The target was a bacterial anti-sigma factor antagonist: MEILKTEEHGVIILSPDGRLDSNSAPILEQEIGLIDSDDKGHHLLLDFSRVEYISSAGLRVVLKTVKERQTASKAFAVSNMQDHVREVFEISGFDSYVTIHHDTLKAIESFKV

The starting binder was a nanobody: QVQLVESGGGLVQAGGSLRLSCAASGRTDDTIYMGWFRQAQGKEREFVATIMTIFDITYYTNSVKGRFTISRDDATNTVYLQMNSLKPEDTAIYYCAALLFGSPSTVRRPEAYNYWGQGTQVTVSS

Modelled complex:
């Protein structure tokens, strides 16, 4: 799994490519941990436009990130989910815990003060 | 790939208390819910309580609300069921269970759970 990292207007954007499963979820979790340890107060956006599949392990990484960033008062959202990936969140009822945007640009706008 | 081991069952008089423990080991990073079910002799396994392992959101069957408390220790991967004001009708084998993937509508259903412990007997005498 490759993860593209960019930064715009105090928002770090991680863009994973491929399957978010029990083998790759630790890779994403580690990258998020590195961002949190460098703590420059950045907000975090996961761009899921290239995420083709998500397992319970991947879902757990997303939910854990929500909890940790809420505790730190740092914004977190996910954008551009493919329909079948978004359905996993909806079936689980976790779409109510995760801020999800259809459009990455609107997600970045939502973080502005 | 998840092993669940219950402990803390036993014999107690009505009005008493017990604390059940469920230690989880193995690939626990995949589990979203952990909870307790019980089965009285001659009855079907029924939901008692469950906790979402990330947000500590709890669900209880109505007959135990206010008497039972489910809690979790992240450091030890252990889930507890504190049972207070016990009644003879609470007598059952109590099973710990873990659910990889579910929703608020499915967490009460035993058939949705992926892993089960061996059970621990709780007997409440009158």
């Amino acid at each position: 799994m490759e993860i593209l990292k960019t930064e715009e207007h105090g928002v770090i954007i991680l863009s994973p490519d491929g399957r978010l499963d029990s083998n790759s979820a630790p890779i994403l979790e580690q990258e998020i941990g590195l961002i949190d340890s460098d703590d420059k107060g950045h907000h975090l956006l996961l761009d899921f436009s290239r995420v083709e599949y998500i397992s319970s392990a991947g879902l757990r990484v997303v939910l854990k990130t929500v909890k940790e960033r809420q505790t730190a008062s740092k914004a977190f959202a996910v954008s551009n989910m493919q329909d079948h990936v978004r359905e996993v969140f909806e079936i689980s009822g976790f779409d109510s815990y995760v801020t999800i945007h259809h459009d990455t640009l609107k997600a970045i706008e939502s973080f502005k003060v | 790939q998840v092993q669940l081991v219950e402990s803390g069952g036993g014999l107690v008089q009505a009005g008493g208390s017990l604390r059940l423990s469920c230690a989880a080991s193995g690939r626990t990073d995949d589990t979203i819910y952990m909870g307790w079910f019980r089965q009285a002799q001659g009855k079907e396994r029924e939901f008692v309580a469950t906790i979402m392992t990330i947000f500590d959101i709890t669900y209880y069957t109505n007959s135990v609300k206010g008497r039972f408390t489910i809690s979790r220790d992240d450091a030890t991967n252990t889930v507890y069921l504190q049972m207070n004001s016990l009644k003879p009708e609470d007598t059952a084998i109590y099973y710990c269970a873990a659910l990889l993937f579910g929703s608020p509508s499915t967490v009460r259903r035993p058939e949705a759970y992926n892993y089960w412990g061996q059970g621990t007997q709780v007997t409440v005498s009158s």

Every structure and outcome here was predicted by computation, and none was measured.

The first mutant changed Y to T at position 33 of the binder, in CDR1, counting sequentially along the chain. Y33 had rested against the target's F94. The predicted effect on affinity was severely detrimental. No reliable binding pose emerged, perhaps because threonine was too short to replace the contact between two aromatic rings. The starting design remained the reference, the best so far.

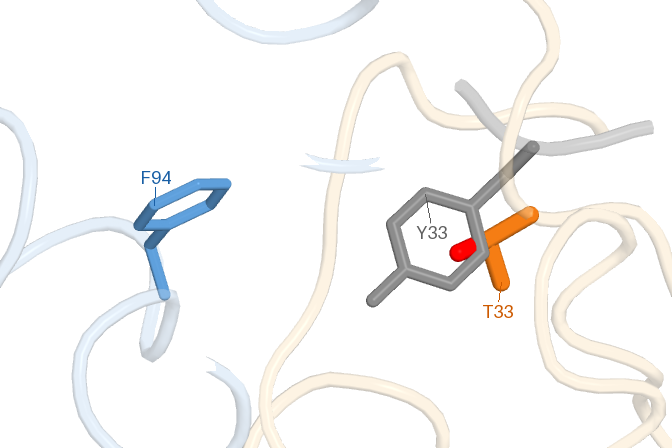
Y to T at position 33 beside target F94, with the old side chain gray, the new one orange and the target blue. Dashes in these pictures mark polar contacts in a single prediction; the text follows the consensus of the predictions, so the two can differ.

Next came M to I at position 52, in CDR2, where methionine also lay against target F94. This edit was computed to be highly unfavorable for binding. The mutant could not be placed with confidence. Isoleucine is hydrophobic too, but it branches near the backbone and probably could not follow methionine's flexible path.

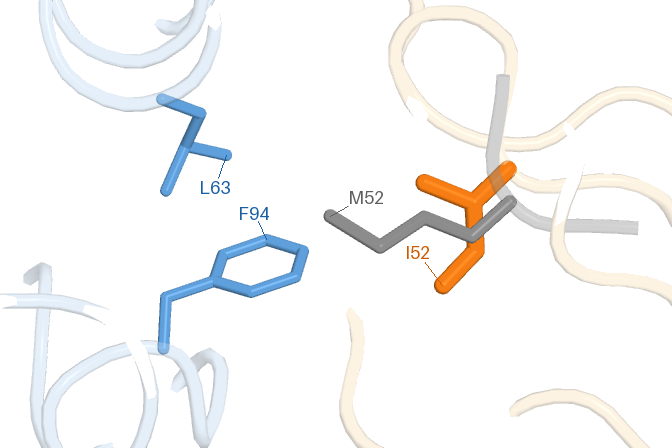
M to I at position 52, with target L63 and F94.

Back in CDR1, D to G at position 30 removed an aspartate that only grazed target S22, S56 and A57. My read of the prediction was a gain in affinity, and this mutant became the reference. G30 made a backbone hydrogen bond to target S56, while binder F101 shifted from target S92 toward S55 and S56. Glycine's flexibility may have helped this version of the loop settle.

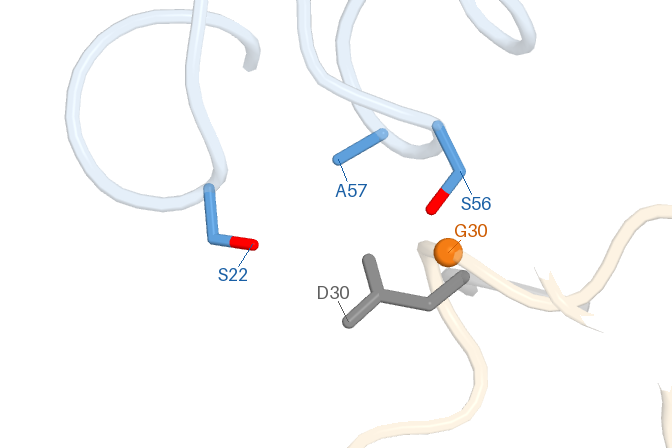
D to G at position 30, with target S22, S56 and A57.

With G30 carried forward, I to N at position 32 replaced a side chain nestled against target R60 and F94. The expected effect on affinity was detrimental. N32 hydrogen-bonded to the backbone of target S56, and binder T53 to target R60, but the old packing was gone. New polar bonds apparently could not repay the lost hydrophobic contact.

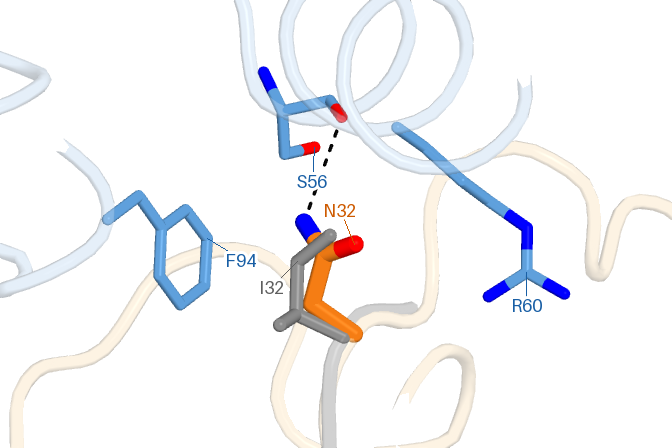
I to N at position 32, with target S56, R60 and F94.

In CDR2, F to L at position 55 replaced a ring that spanned target L63, V66, K67 and Y97. The edit was modelled as unfavorable for binding. Leucine kept only K67 and Y97. Binder D56 gained a salt bridge to K67, while binder I54 stopped packing against that lysine. The smaller side chain likely left the hydrophobic patch underfilled.

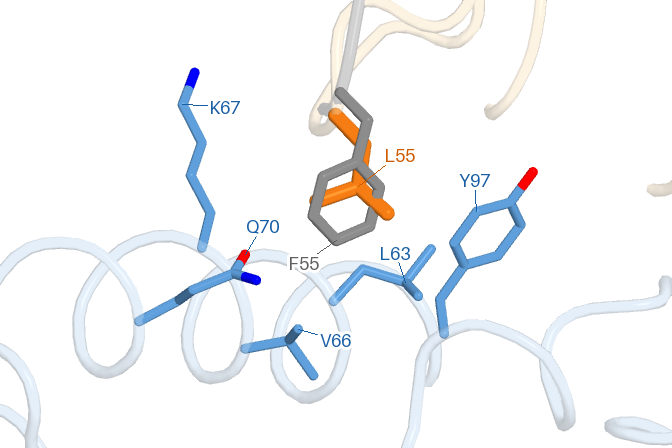
F to L at position 55, with target L63, V66, K67, Q70 and Y97.

F to D at position 55 put a negative charge where the ring had met that same patch, including target K67. The prediction pointed to a large loss in affinity. No convincing complex formed. Any attraction to the lysine was presumably outweighed by the cost of placing a carboxylate against leucine and valine.

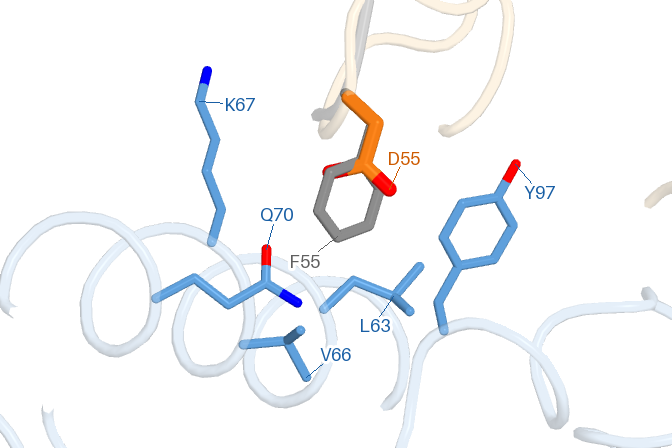
F to D at position 55, laid onto the reference pose, with target L63, V66, K67, Q70 and Y97.

F to I at position 55 offered a branched hydrocarbon to the ring's partners, target L63, V66, K67 and Y97. Its computed effect on affinity was strongly detrimental. The pose was uncertain, so there were no contacts to interpret. Since leucine had cost less, shape seemed to matter here along with hydrophobicity.

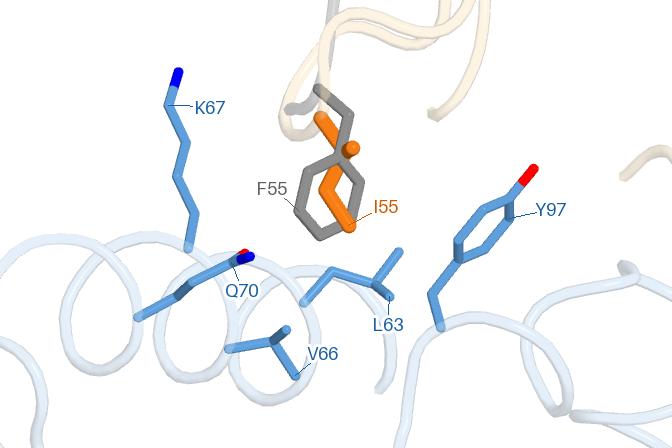
F to I at position 55, with target L63, V66, K67, Q70 and Y97.

One mutant combined I to F at position 32, M to L at position 52 and F to L at position 55. In the reference, I32 touched target R60 and F94, M52 touched L63 and F94, and F55 covered its usual patch. Together, the edits were predicted to be unfavorable for binding, and none was kept.

F32 reached target S56, R60, L63 and F94, L52 met F94 and Y97, and L55 lost V66. Elsewhere, gains included polar links from binder D56 and Y59, while losses included the backbone hydrogen bonds of binder G30 and I54. L55 had been costly alone and plausibly contributed, but the other edits could not be judged separately.

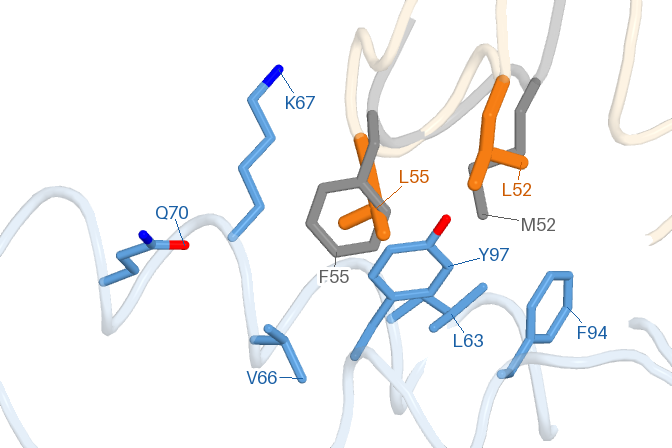
F to L at position 55 and M to L at position 52, with target L63, V66, K67, F94 and Y97.

Over in CDR3, G to F at position 102 added a ring where glycine had just brushed target S92 and F94. I read the prediction as a steep loss in affinity. The binder found no dependable placement. The loop may have needed glycine's small size or its unusual backbone freedom.

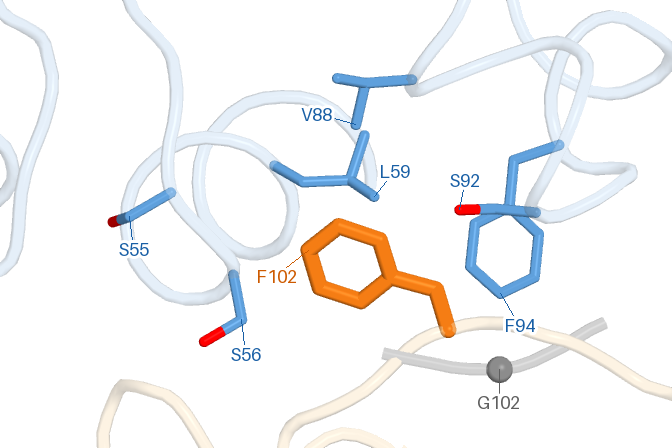
G to F at position 102, with target residues including L59, V88, S92 and F94.

G to Y at position 102 put a hydroxyl-bearing ring at the same lightly touching spot. The modelled effect on affinity was detrimental, though less so than with phenylalanine. Y102 did lie against target S92 and F94, but binder F101 lost target S55, and binder S103 lost S92. The ring seemed to gain contacts at its neighbors' expense.

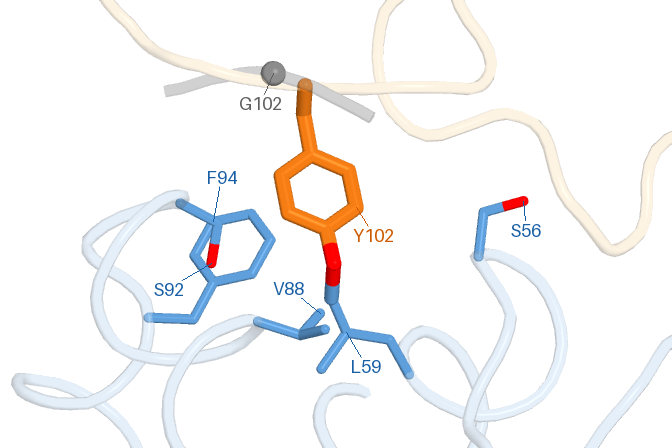
G to Y at position 102, with target S56, L59, V88, S92 and F94.

Then F to H at position 55 changed the kind of ring facing target L63, V66, K67 and Y97. This was expected to be very unfavorable for binding. No trustworthy pose appeared. Histidine is smaller and more polar than phenylalanine, which suggested that aromatic character alone did not satisfy this patch.

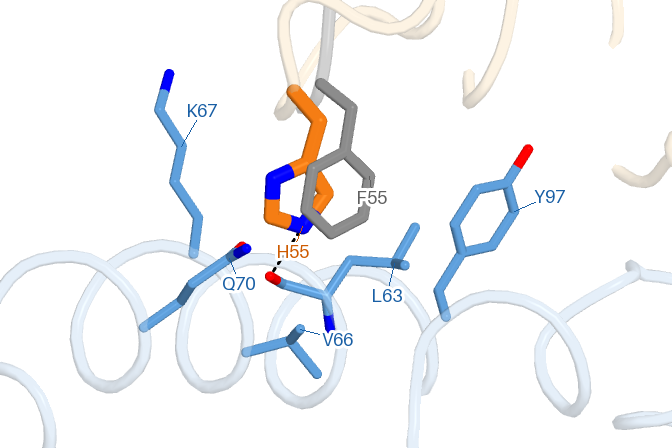
F to H at position 55, with target L63, V66, K67, Q70 and Y97.

G to T at position 30 replaced the glycine whose backbone bonded to target S56. My read was probably no real difference in predicted affinity, and the reference kept G30. Threonine preserved the hydrogen bond, and binder I32 picked up target L59. That backbone bond evidently did not require glycine.

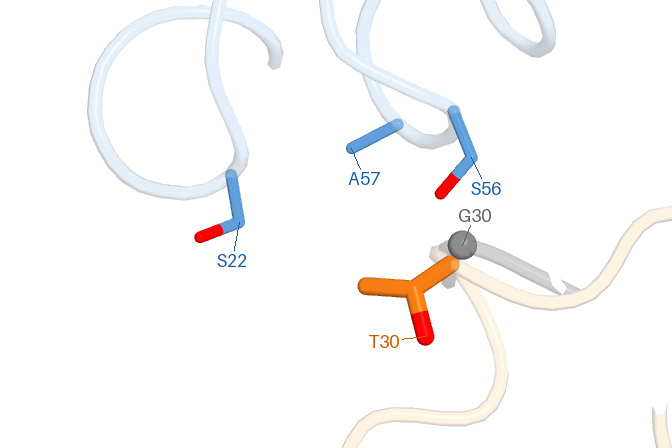
G to T at position 30, with target S22, S56 and A57.

L to Q at position 100, in CDR3, altered a residue with only a glancing contact to target S56. No real effect on affinity was expected, and the edit was not kept. Glutamine skimmed S56 just as lightly, so the position was probably too peripheral for polarity to matter much.

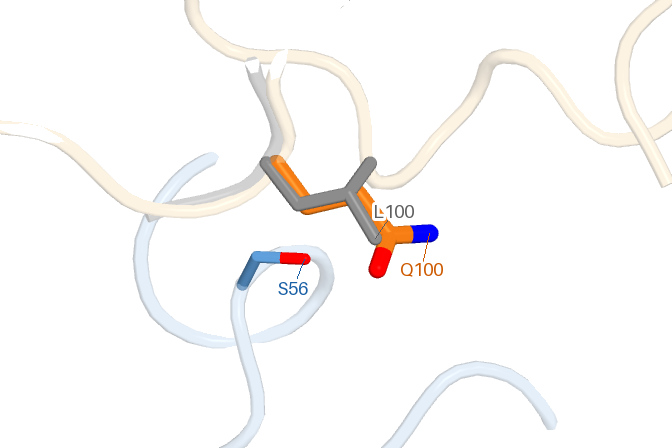
L to Q at position 100, with target S56.

Another combination joined T to W at position 31, F to L at position 101 and S to Y at position 103. On the target, T31 had grazed R60, F101 had covered S55, S56, L59 and V88, and S103 had leaned on S92. The set was computed to be neutral for binding, leaving the reference unchanged.

W31 made a backbone hydrogen bond to target R60, Y103 met target I91, and binder R27 bonded to the backbone of target S22. L101, however, made only faint contacts. Gains and losses may have cancelled, although no edit was tested alone.

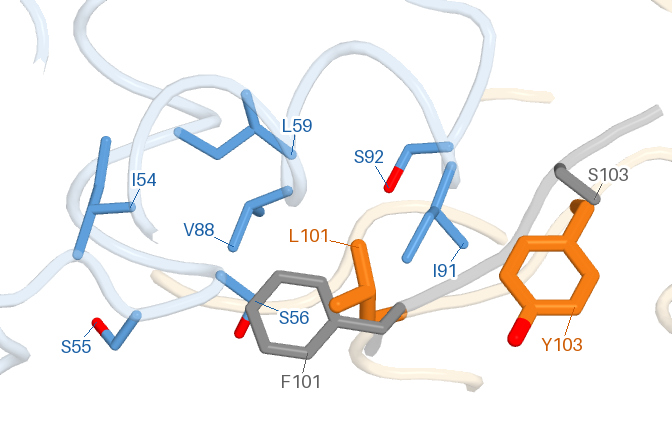
F to L at position 101 and S to Y at position 103, with target S55, S56, L59, V88, I91 and S92.

D to R at position 29 reversed a CDR1 charge that sat loosely by target S22, A57 and R60. The prediction suggested a loss in affinity. R29 reached target P26 and formed a salt bridge with target E29, so the new contacts did not explain the result. Repulsion from nearby R60 was one possibility.

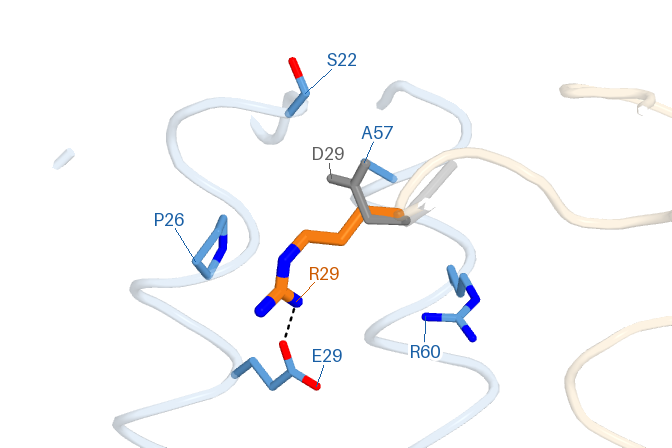
D to R at position 29, with target S22, P26, E29, A57 and R60.

G to N at position 102 brought a modest polar side chain to where glycine had skirted target S92 and F94. The predicted effect on affinity was detrimental. N102 hardly reached S92. Neighboring CDR3 contacts rearranged around target I91 and S92, and binder Y33 lost target F94. As with both rings, replacing glycine seemed to disturb the loop's fit.

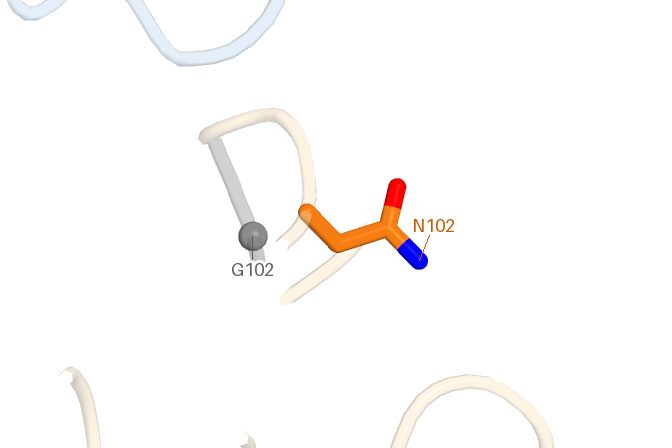
G to N at position 102, with no target residue close enough to be drawn.

I to Y at position 32 placed an aromatic ring where isoleucine had met target R60 and F94. It was modelled as sharply unfavorable for binding. No confident arrangement was found. Tyrosine may have been too long, or its hydroxyl may have lacked a partner in largely nonpolar surroundings.

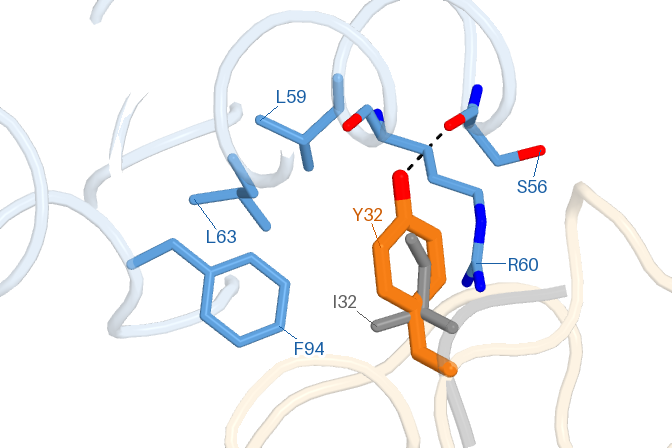
I to Y at position 32, with target S56, L59, R60, L63 and F94.

The next mutant carried I to F at position 32, T to D at position 53 and R to P at position 108. I32 had packed against target R60 and F94, T53 had only brushed R60, and R108, in CDR3, had no lasting target contact. I read this as a predicted gain in affinity, and all three edits entered the reference.

F32 spread across target S56, L59, R60, L63 and F94, and D53 formed a salt bridge with R60. P108 still made no steady contact. Binder F101 traded target S55 for S92 and F94, while binder G30 lost its hydrogen bond and binder Y33 lost F94. Fuller nonpolar packing and charge pairing were plausible reasons, but no single edit could take the credit.

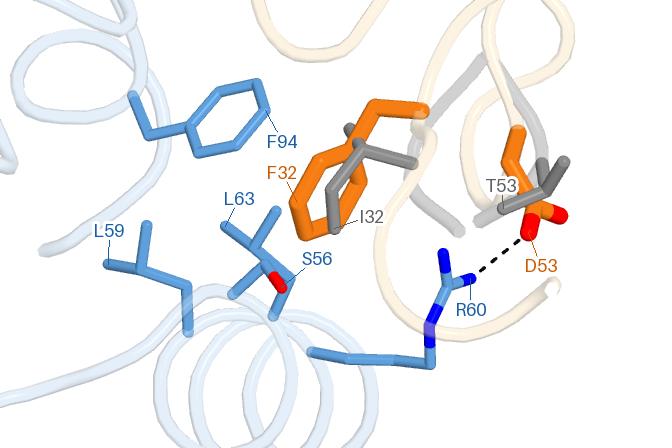
I to F at position 32 and T to D at position 53, with target S56, L59, R60, L63 and F94.

On that background, G to D at position 30 restored the starting residue where glycine now only skimmed target S56 and R60. The computed effect on affinity was beneficial, and the edit was kept. D30 hydrogen-bonded to S56, while binder D29 gained packing against target A57 and a salt bridge with R60. The earlier preference had reversed, probably because the intervening edits had changed how CDR1 sat.

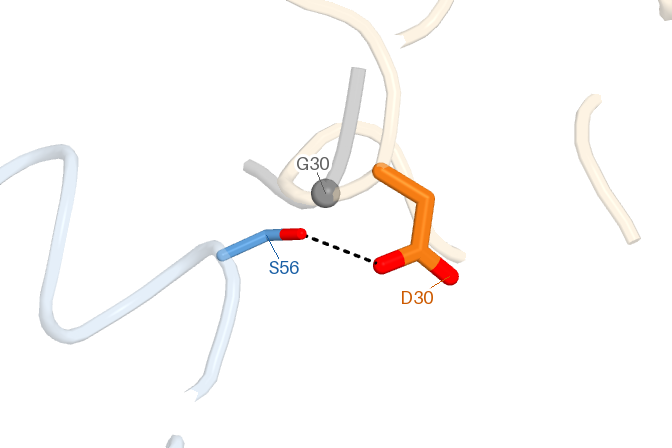
G to D at position 30, with target S56.

That mutant was the best design overall: QVQLVESGGGLVQAGGSLRLSCAASGRTDDTFYMGWFRQAQGKEREFVATIMDIFDITYYTNSVKGRFTISRDDATNTVYLQMNSLKPEDTAIYYCAALLFGSPSTVPRPEAYNYWGQGTQVTVSS

It differed from the start only by F32, D53 and P108. It was predicted to bind far better, with moderate confidence in the modelled interface.

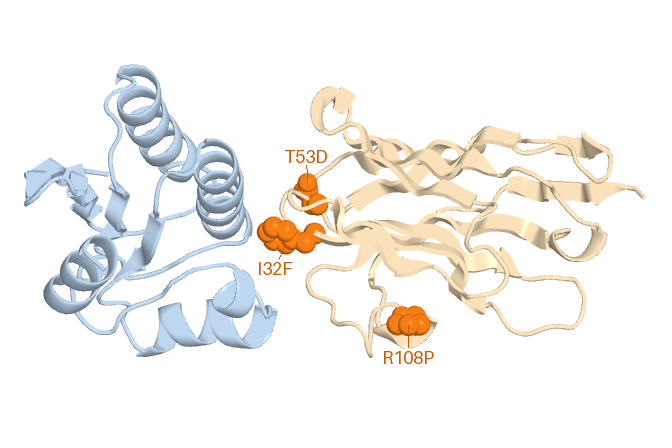
The whole final complex, with the target pale blue, the binder pale orange and the side chains that differ from the start as orange spheres.

So what did this target want from a binder? The predictions favored well-fitted hydrophobic side chains against its helices. Binder F32 covered target L59, L63 and F94, and flexible M52 met F94 and Y97. Binder I54 lay along target R60, L63, K64 and K67, while F101 covered L59, S92 and F94. Binder F55, against target L63, V66, K67 and Y97, outperformed every replacement tried.

Around that core, the predictions favored acidic side chains at binder positions 29 and 53 to pair with target R60, which the CDR1 backbone also held through hydrogen bonds. Position 30 did best when it could hydrogen-bond to target S56, with aspartate preferred in the final setting.

They argued against polar side chains at binder positions 32 and 55, smaller aliphatic ones at 55, threonine at 33, isoleucine at 52, arginine at 29, and replacing the glycine at 102.